# Minibinder mutations at the interface with an NAD(P)H-dependent oxidoreductase

The target was an NAD(P)H-dependent oxidoreductase from Gemella, possibly a single domain of it.

Target sequence: MRQKELLEQWKSAEVVFIYMPLHNFNVVSKFKDYIDNIMIVNETFKCEVESLIGLDDSNKQITFIITSGGEFDKHIQYTNLDFAVQYVRGVFSILGIDKVKVIRVEGLDLAFNNKEKIVEKGISDLKEWIDEFSSRNK

Starting binder: KIQFILFGRSLKSYDSYLKNQKKELEKFIKKQEKYFDEIDDDDEEKKDILKAGIKMLREIVENYDKIDDDN

The predicted pose of the binder on its target:
Amino acid sequence: MRQKELLEQWKSAEVVFIYMPLHNFNVVSKFKDYIDNIMIVNETFKCEVESLIGLDDSNKQITFIITSGGEFDKHIQYTNLDFAVQYVRGVFSILGIDKVKVIRVEGLDLAFNNKEKIVEKGISDLKEWIDEFSSRNK
Amino acid sequence: KIQFILFGRSLKSYDSYLKNQKKELEKFIKKQEKYFDEIDDDDEEKKDILKAGIKMLREIVENYDKIDDDN
């Protein structure tokens, strides 16, 4: 079964890179499908009387890379629309994973933004993170 | 182990939890580049978003040895 294979791959990974474009203010629908295959009671989390306990390796490192036309992290009027990053942090926290690096390439469709500088900053952020990551895992 | 979970137009992109191989990441990038050519020239937002994603993924490829230094 494909679900069992996805779960085994997820459990064996120590470092996960996730890339997606923003769709309709949230994660792409196929990411939700992926989450449904790995978020399994008594495999990646468990229910206790008044709490959810993550069963995943707390040292697993997630790097979440998201691209968008709009901006959701820079302006207070848009913080209520940052659903994709909030969803990702929330579900992984339930699994016991708090090492989530988020790299945003946002604002690509805003009229006065310099698209090339936005992309260049995203690349710079990623390069810095990879260098930091590489140095930690020696 | 390193896992890539990559989402684009193709369902195969997320089904391919790359076996920590640079080759599979490059194949995904090429699929996104083909999809870029299919996007209507008038849909600038979609083209800009996809182009940015492709460039981010190519940066991962260029730095792959730093990421997968354990193997």

All structures and outcomes here are computed predictions, and no affinity was measured.

## The second strand and second helix

The first candidate, Y14W+G53R, was compared with the starting binder as the baseline. Binder Tyr14, on the second strand, lay against target Lys30 and Tyr34 and hydrogen-bonded to Asp33, while Gly53, on the second helix, grazed target Tyr19 and Thr67. The modelled interaction became much weaker, and no reliable complex emerged. Arginine may not have fitted the space left by glycine, although tryptophan could also have contributed.

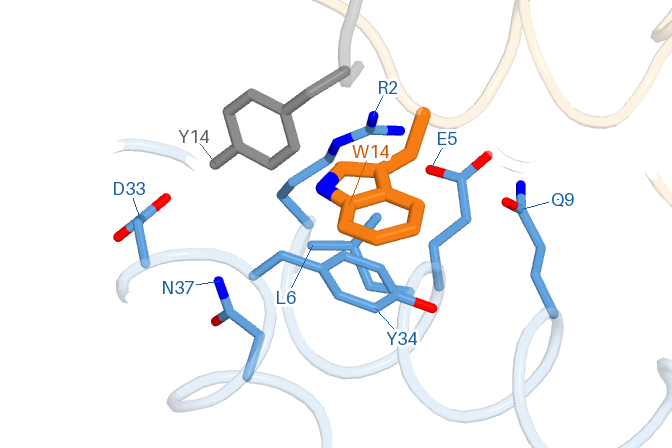
Y14W overlaid on the earlier pose near target Asp33 and Tyr34, with the old side chain gray, the new one orange and target residues blue. Throughout, dashed lines are the polar contacts of just the one model drawn; the text goes by what most predictions agree on, which may be fewer bonds.

D15L+I67P altered Asp15, which had no lasting target contact, and helical Ile67, which rested on target Phe17 and Ile130. It underperformed badly in silico, with no dependable binding mode. Proline lacks a backbone NH and may have distorted the helix.

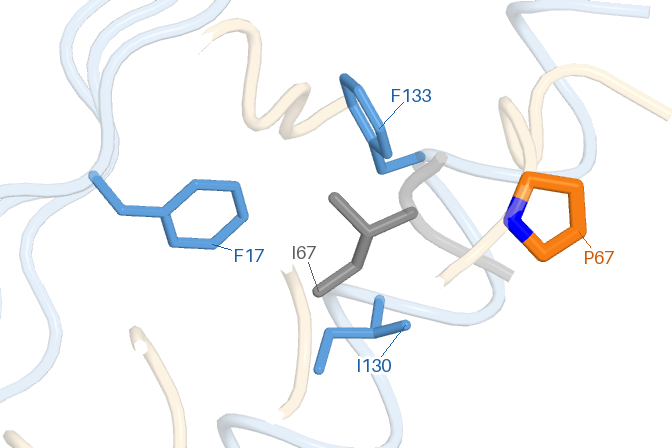
I67P overlaid on the earlier pose, with target Phe17, Ile130 and Phe133.

In L6I+M56Q, the first strand's Leu6 had only brushed target Tyr19, whereas Met56 nestled among target Ile65, Val105, Gly122, Ile123 and Leu126. The predicted interaction weakened sharply and the binder's placement became uncertain. Burying a polar amide in this nonpolar pocket was the likelier cause.

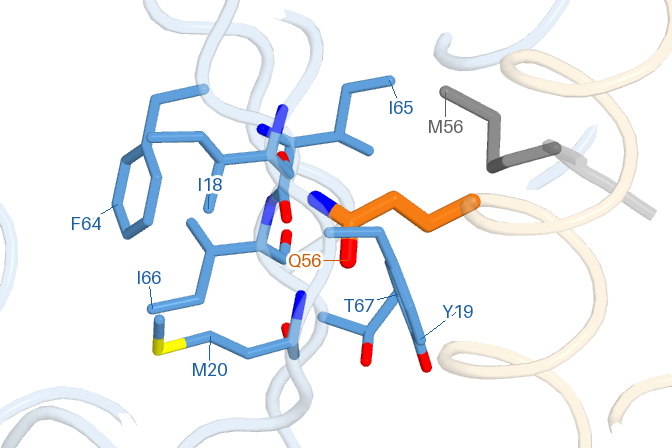
M56Q overlaid on the earlier pose, with target Tyr19, Ile65 and Thr67.

## The paired strand and the facing helix

F7M+G53F+K55Y changed Gly53 along with Phe7, which contacted target Met20, Val28, Lys30 and Phe31, and Lys55, which lay on target Val119. The candidate fell far below the baseline in silico and yielded no trustworthy pose. Crowding at position 53 was again plausible, but could not be separated from the other mutations.

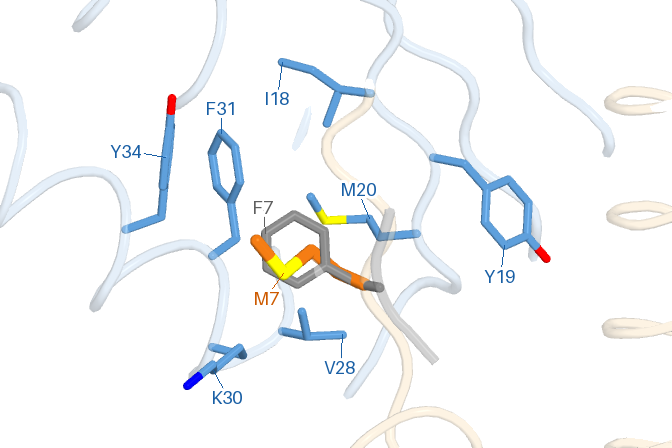
F7M with target Met20, Val28, Lys30 and Phe31.

K1F+I49H+N63Y replaced Lys1, whose backbone paired with target Glu14 and Val15, and helical Ile49 and Asn63, which touched target Ser68 and Ile130 respectively. The modelled interaction was far weaker. With no reliable pose, it remained unclear which of the new rings was unwelcome.

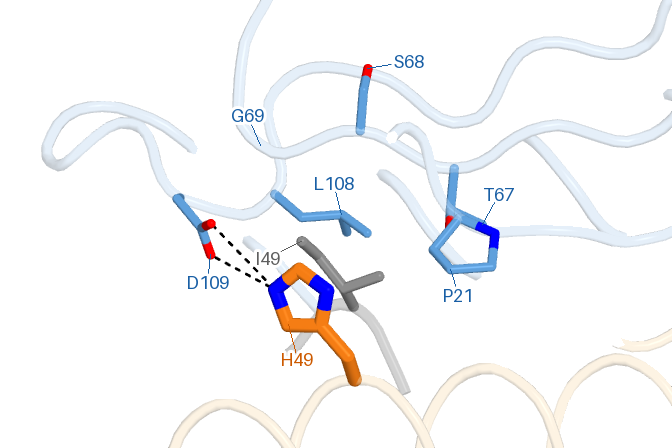
I49H with target Pro21, Ser68 and Leu108.

K1G+I5L+E59V also changed Lys1. Ile5 had paired its backbone with target Phe17 and Tyr19 and contacted Trp10, Val16, Ile18 and Tyr34, while Glu59 lay across target Ile123, Leu126 and Lys127. This candidate outperformed in silico and became the baseline. Gly1 added a backbone hydrogen bond to target Ser12, Leu5 kept the old contacts except Trp10, and Val59 retained its neighbors. Valine may have suited that largely nonpolar patch better than a carboxylate, though no mutation was tested alone.

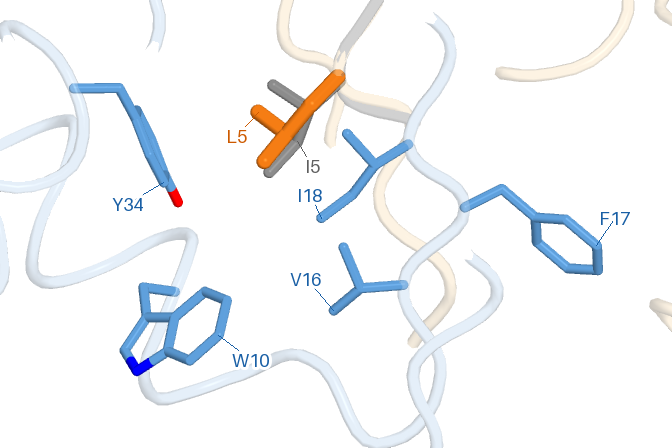
I5L with target Trp10, Val16, Ile18 and Tyr34.

## The surface around target Ser68

I49K+I67W exchanged the isoleucines that rested on target Ser68 and on Phe17 and Ile130. The modelled interaction weakened. Lys49 hydrogen-bonded to the backbone of target Leu22, and Trp67 reached Phe133, but binder Lys66 lost its contact with Ile130. The large indole may have disturbed the seating of the helix end.

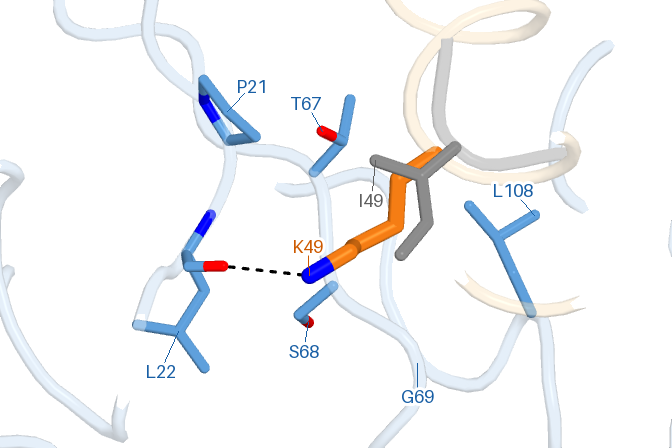
I49K with target Leu22, Thr67 and Ser68.

Y14V+I49F+I60A replaced Ile49, Tyr14 (now also touching target Leu6) and Ile60, which lay on target Phe17 and Leu126. It underperformed by a wide margin in silico. Val14 and Ala60 made no persistent target contacts, and Phe49 met Pro21 instead of Ser68. Shortening the two side chains probably removed useful packing.

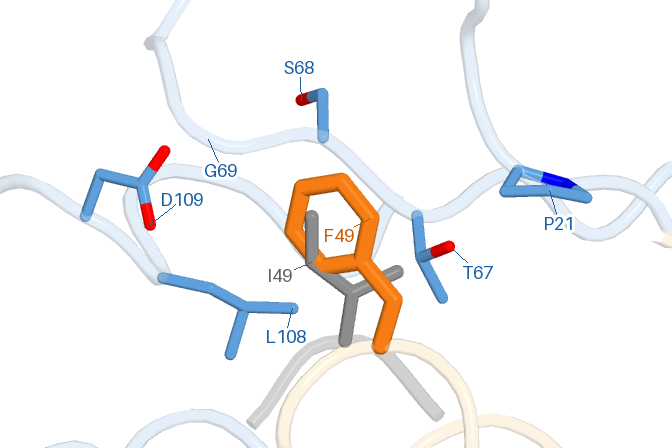
I49F with target Pro21, Ser68 and Leu108.

L5M+F7Y+I49K combined lysine at the Ser68 site with changes to Leu5, which sat on target Val16, Ile18 and Tyr34, and Phe7, which sat beside Val28 and Phe31. Predicted binding was essentially unchanged, so the baseline stood. Met5 additionally reached target Phe31, Tyr7 shifted to Tyr19 and Pro21, and Lys49 again bonded to Leu22. Lysine thus seemed tolerable, pointing tentatively to Trp67 in the earlier loss.

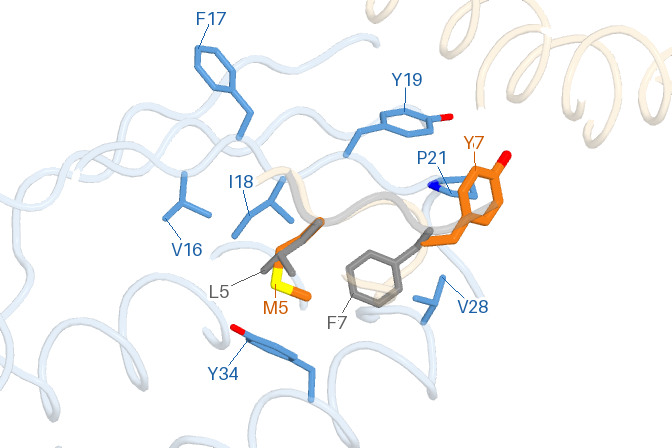
F7Y and L5M with target Ile18, Tyr19, Pro21 and Tyr34.

## Side chains of the binder's strands

L5I+L18F restored isoleucine at position 5 and enlarged Leu18, which touched target Gln9. It matched the baseline in silico and was not retained. Ile5 made the same contacts as leucine, and Phe18 extended to target Ser12 and Ala13. Unless the two effects cancelled, I5L had contributed little to the earlier gain.

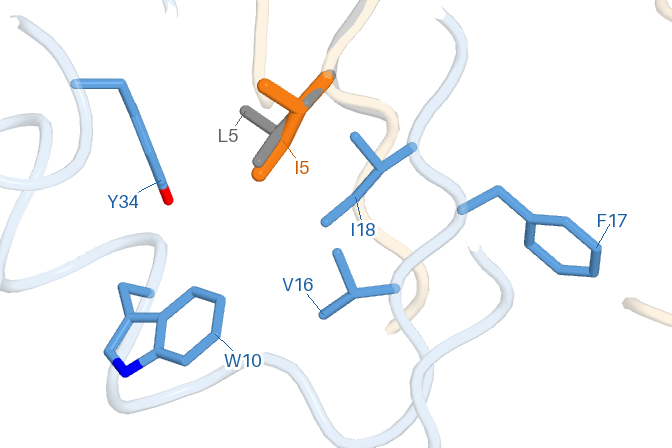
L5I with target Val16, Ile18 and Tyr34.

F4L+L5K+K66R changed Leu5, Phe4 (on target Phe17) and Lys66, which touched target Ile130 and Ser134 and formed a salt bridge with Asp131. The modelled interaction held level, leaving the baseline in place. Leu4 kept Phe17 and Arg66 kept the salt bridge. Lys5 lost Val16 and Ile18 but retained Tyr34 and its backbone bonds, suggesting that strand pairing mattered more here than side-chain identity.

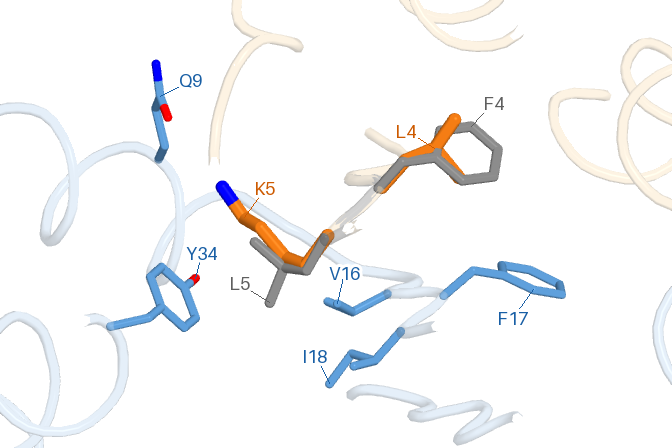
L5K and F4L with target Val16, Phe17, Ile18 and Tyr34.

S16L+Q21T replaced Ser16, which hydrogen-bonded to target Gln9, and Gln21, a loop residue without regular target contact. The modelled interaction grew stronger, and both mutations were carried forward. Leu16 settled on target Tyr34 and binder Tyr14 gained Pro21 and Val28, while Thr21 stayed clear of the target. Covering the Tyr34 ring with a nonpolar side chain probably helped, although an indirect effect of Thr21 was possible.

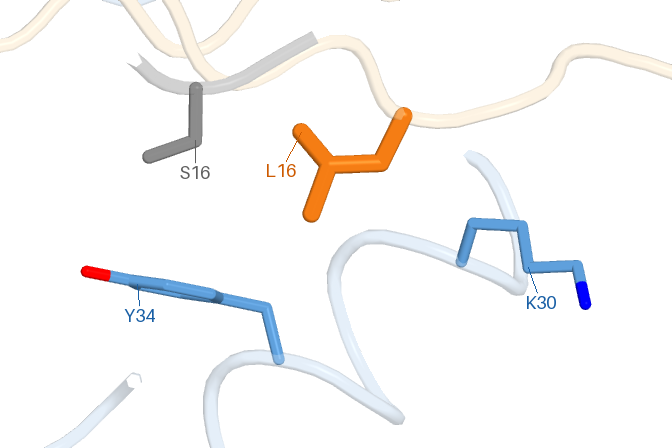
S16L with target Lys30 and Tyr34, the old binder overlaid on the new pose.

## The length of the second helix and the strand ends

E45Y+D70E changed Glu45, which lay against the like-charged target Asp109, and Asp70, which had no stable target partner. The candidate performed on a par with the baseline in silico and was set aside. Tyr45 contacted target Gly69 and Asp109, and Glu70 skimmed Lys138. Removing the charge clash brought no evident gain, perhaps because water already screened it.

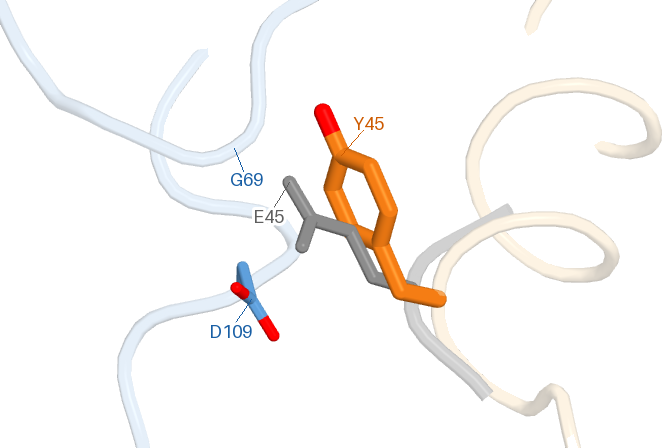
E45Y with target Gly69 and Asp109.

I2W+I49W+K55Y placed aromatic rings at Ile2, which grazed target Val15 and Phe17, at Ile49 on Ser68 and at Lys55 on Val119. Predicted binding dropped steeply. Trp2 touched target Val15, Tyr55 stayed on Val119 and Trp49 met Pro21 instead of Ser68, while binder Ile60 lost Phe17. Bulk at position 49 may have displaced the helix, consistent with the histidine and phenylalanine candidates, though Tyr55 had also appeared in a large loss before.

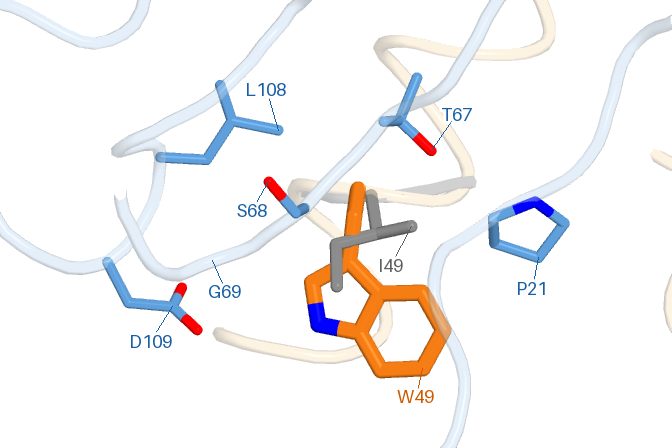
I49W with target Pro21, Ser68 and Leu108.

F7I+D70S replaced Phe7, on target Met20, Val28, Lys30 and Phe31, and the unengaged Asp70. It outperformed the baseline in silico and succeeded it. Ile7 kept the backbone bond to target Tyr19 and contacted Met20, Pro21 and Val28, while Ser70 touched Ser134. Isoleucine's preference for strands may have steadied the pairing, or removing an acid near target Asp131 may have helped.

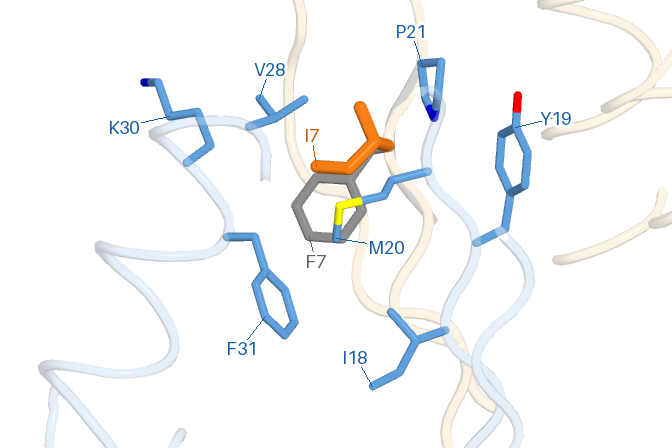
F7I with target Met20, Pro21, Val28 and Phe31.

Q3Y+M56I+N63A altered Gln3, whose backbone paired with target Val15 and Phe17, Met56 in its pocket, and Asn63 on target Ile130. The modelled interaction weakened greatly. Tyr3 hydrogen-bonded to target Ser12 and Ala63 still touched Ile130, but Ile56 contacted only Tyr19 and Ile65, losing Val105, Gly122, Ile123 and Leu126. Together with the glutamine result, this suggested that the pocket needed length as well as nonpolar character.

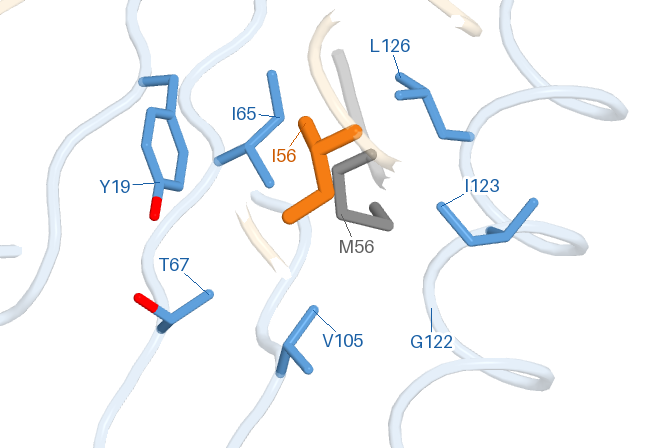
M56I with target Tyr19, Ile65, Val105, Ile123 and Leu126.

K55V+N71E changed Lys55, on target Val119, and the terminal Asn71, which brushed target Glu14 and Val15. No clear difference appeared in silico, and the baseline was kept. Val55 added target Ile123 and Glu71 grazed Lys138. Position 55 apparently did not require a positive charge.

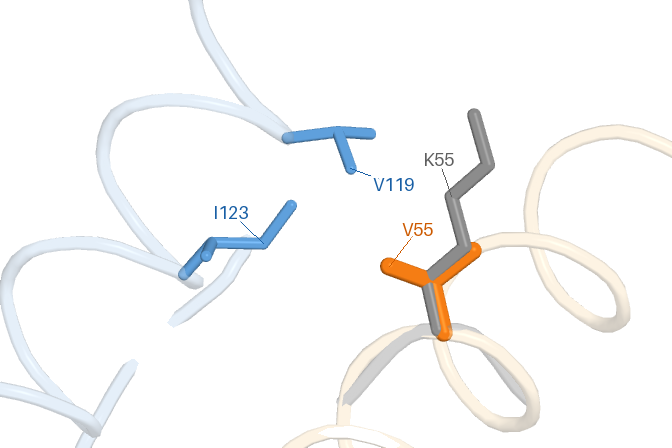
K55V with target Val119 and Ile123.

## The assembled interface

The best design carried K1G+I5L+F7I+S16L+Q21T+E59V+D70S. It far outperformed the starting binder in silico, and its interface was predicted with confidence.

Final binder: GIQFLLIGRSLKSYDLYLKNTKKELEKFIKKQEKYFDEIDDDDEEKKDILKAGIKMLRVIVENYDKIDDSN

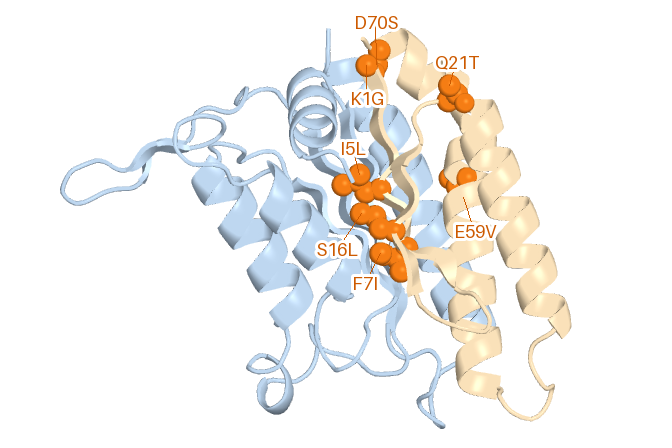
The final complex, with the target pale blue, the binder pale orange and side chains that differ from the start shown as orange spheres.

## What the predictions favored

The predictions favored a binder strand paired through positions 1, 3, 5 and 7 with target Glu14 to Tyr19. Position 5 tolerated varied side chains, and the gains came with glycine at 1, isoleucine at 7 and leucine at 16, over target Tyr34. Both candidates that replaced binder Tyr14 fared poorly.

On the binder's helix, the models favored long, nonpolar Met56 in the pocket between target Ile65, Val105 and Leu126, supported by Val59 on Ile123 and by Ile60 and Ile67 on Phe17. Small Ser70 lay against target Ser134, and the final design had salt bridges from binder Glu44 and Asp48 to target Lys115, Asp15 to Lys30, and Lys66 to Asp131.

The predictions argued against large residues at binder position 53, rings at 49 and 55, polar or shorter residues at 56, alanine at 60, and proline or tryptophan at 67. Replacing Asn63 also coincided with large losses. Because every candidate combined mutations, each of these preferences remained an inference.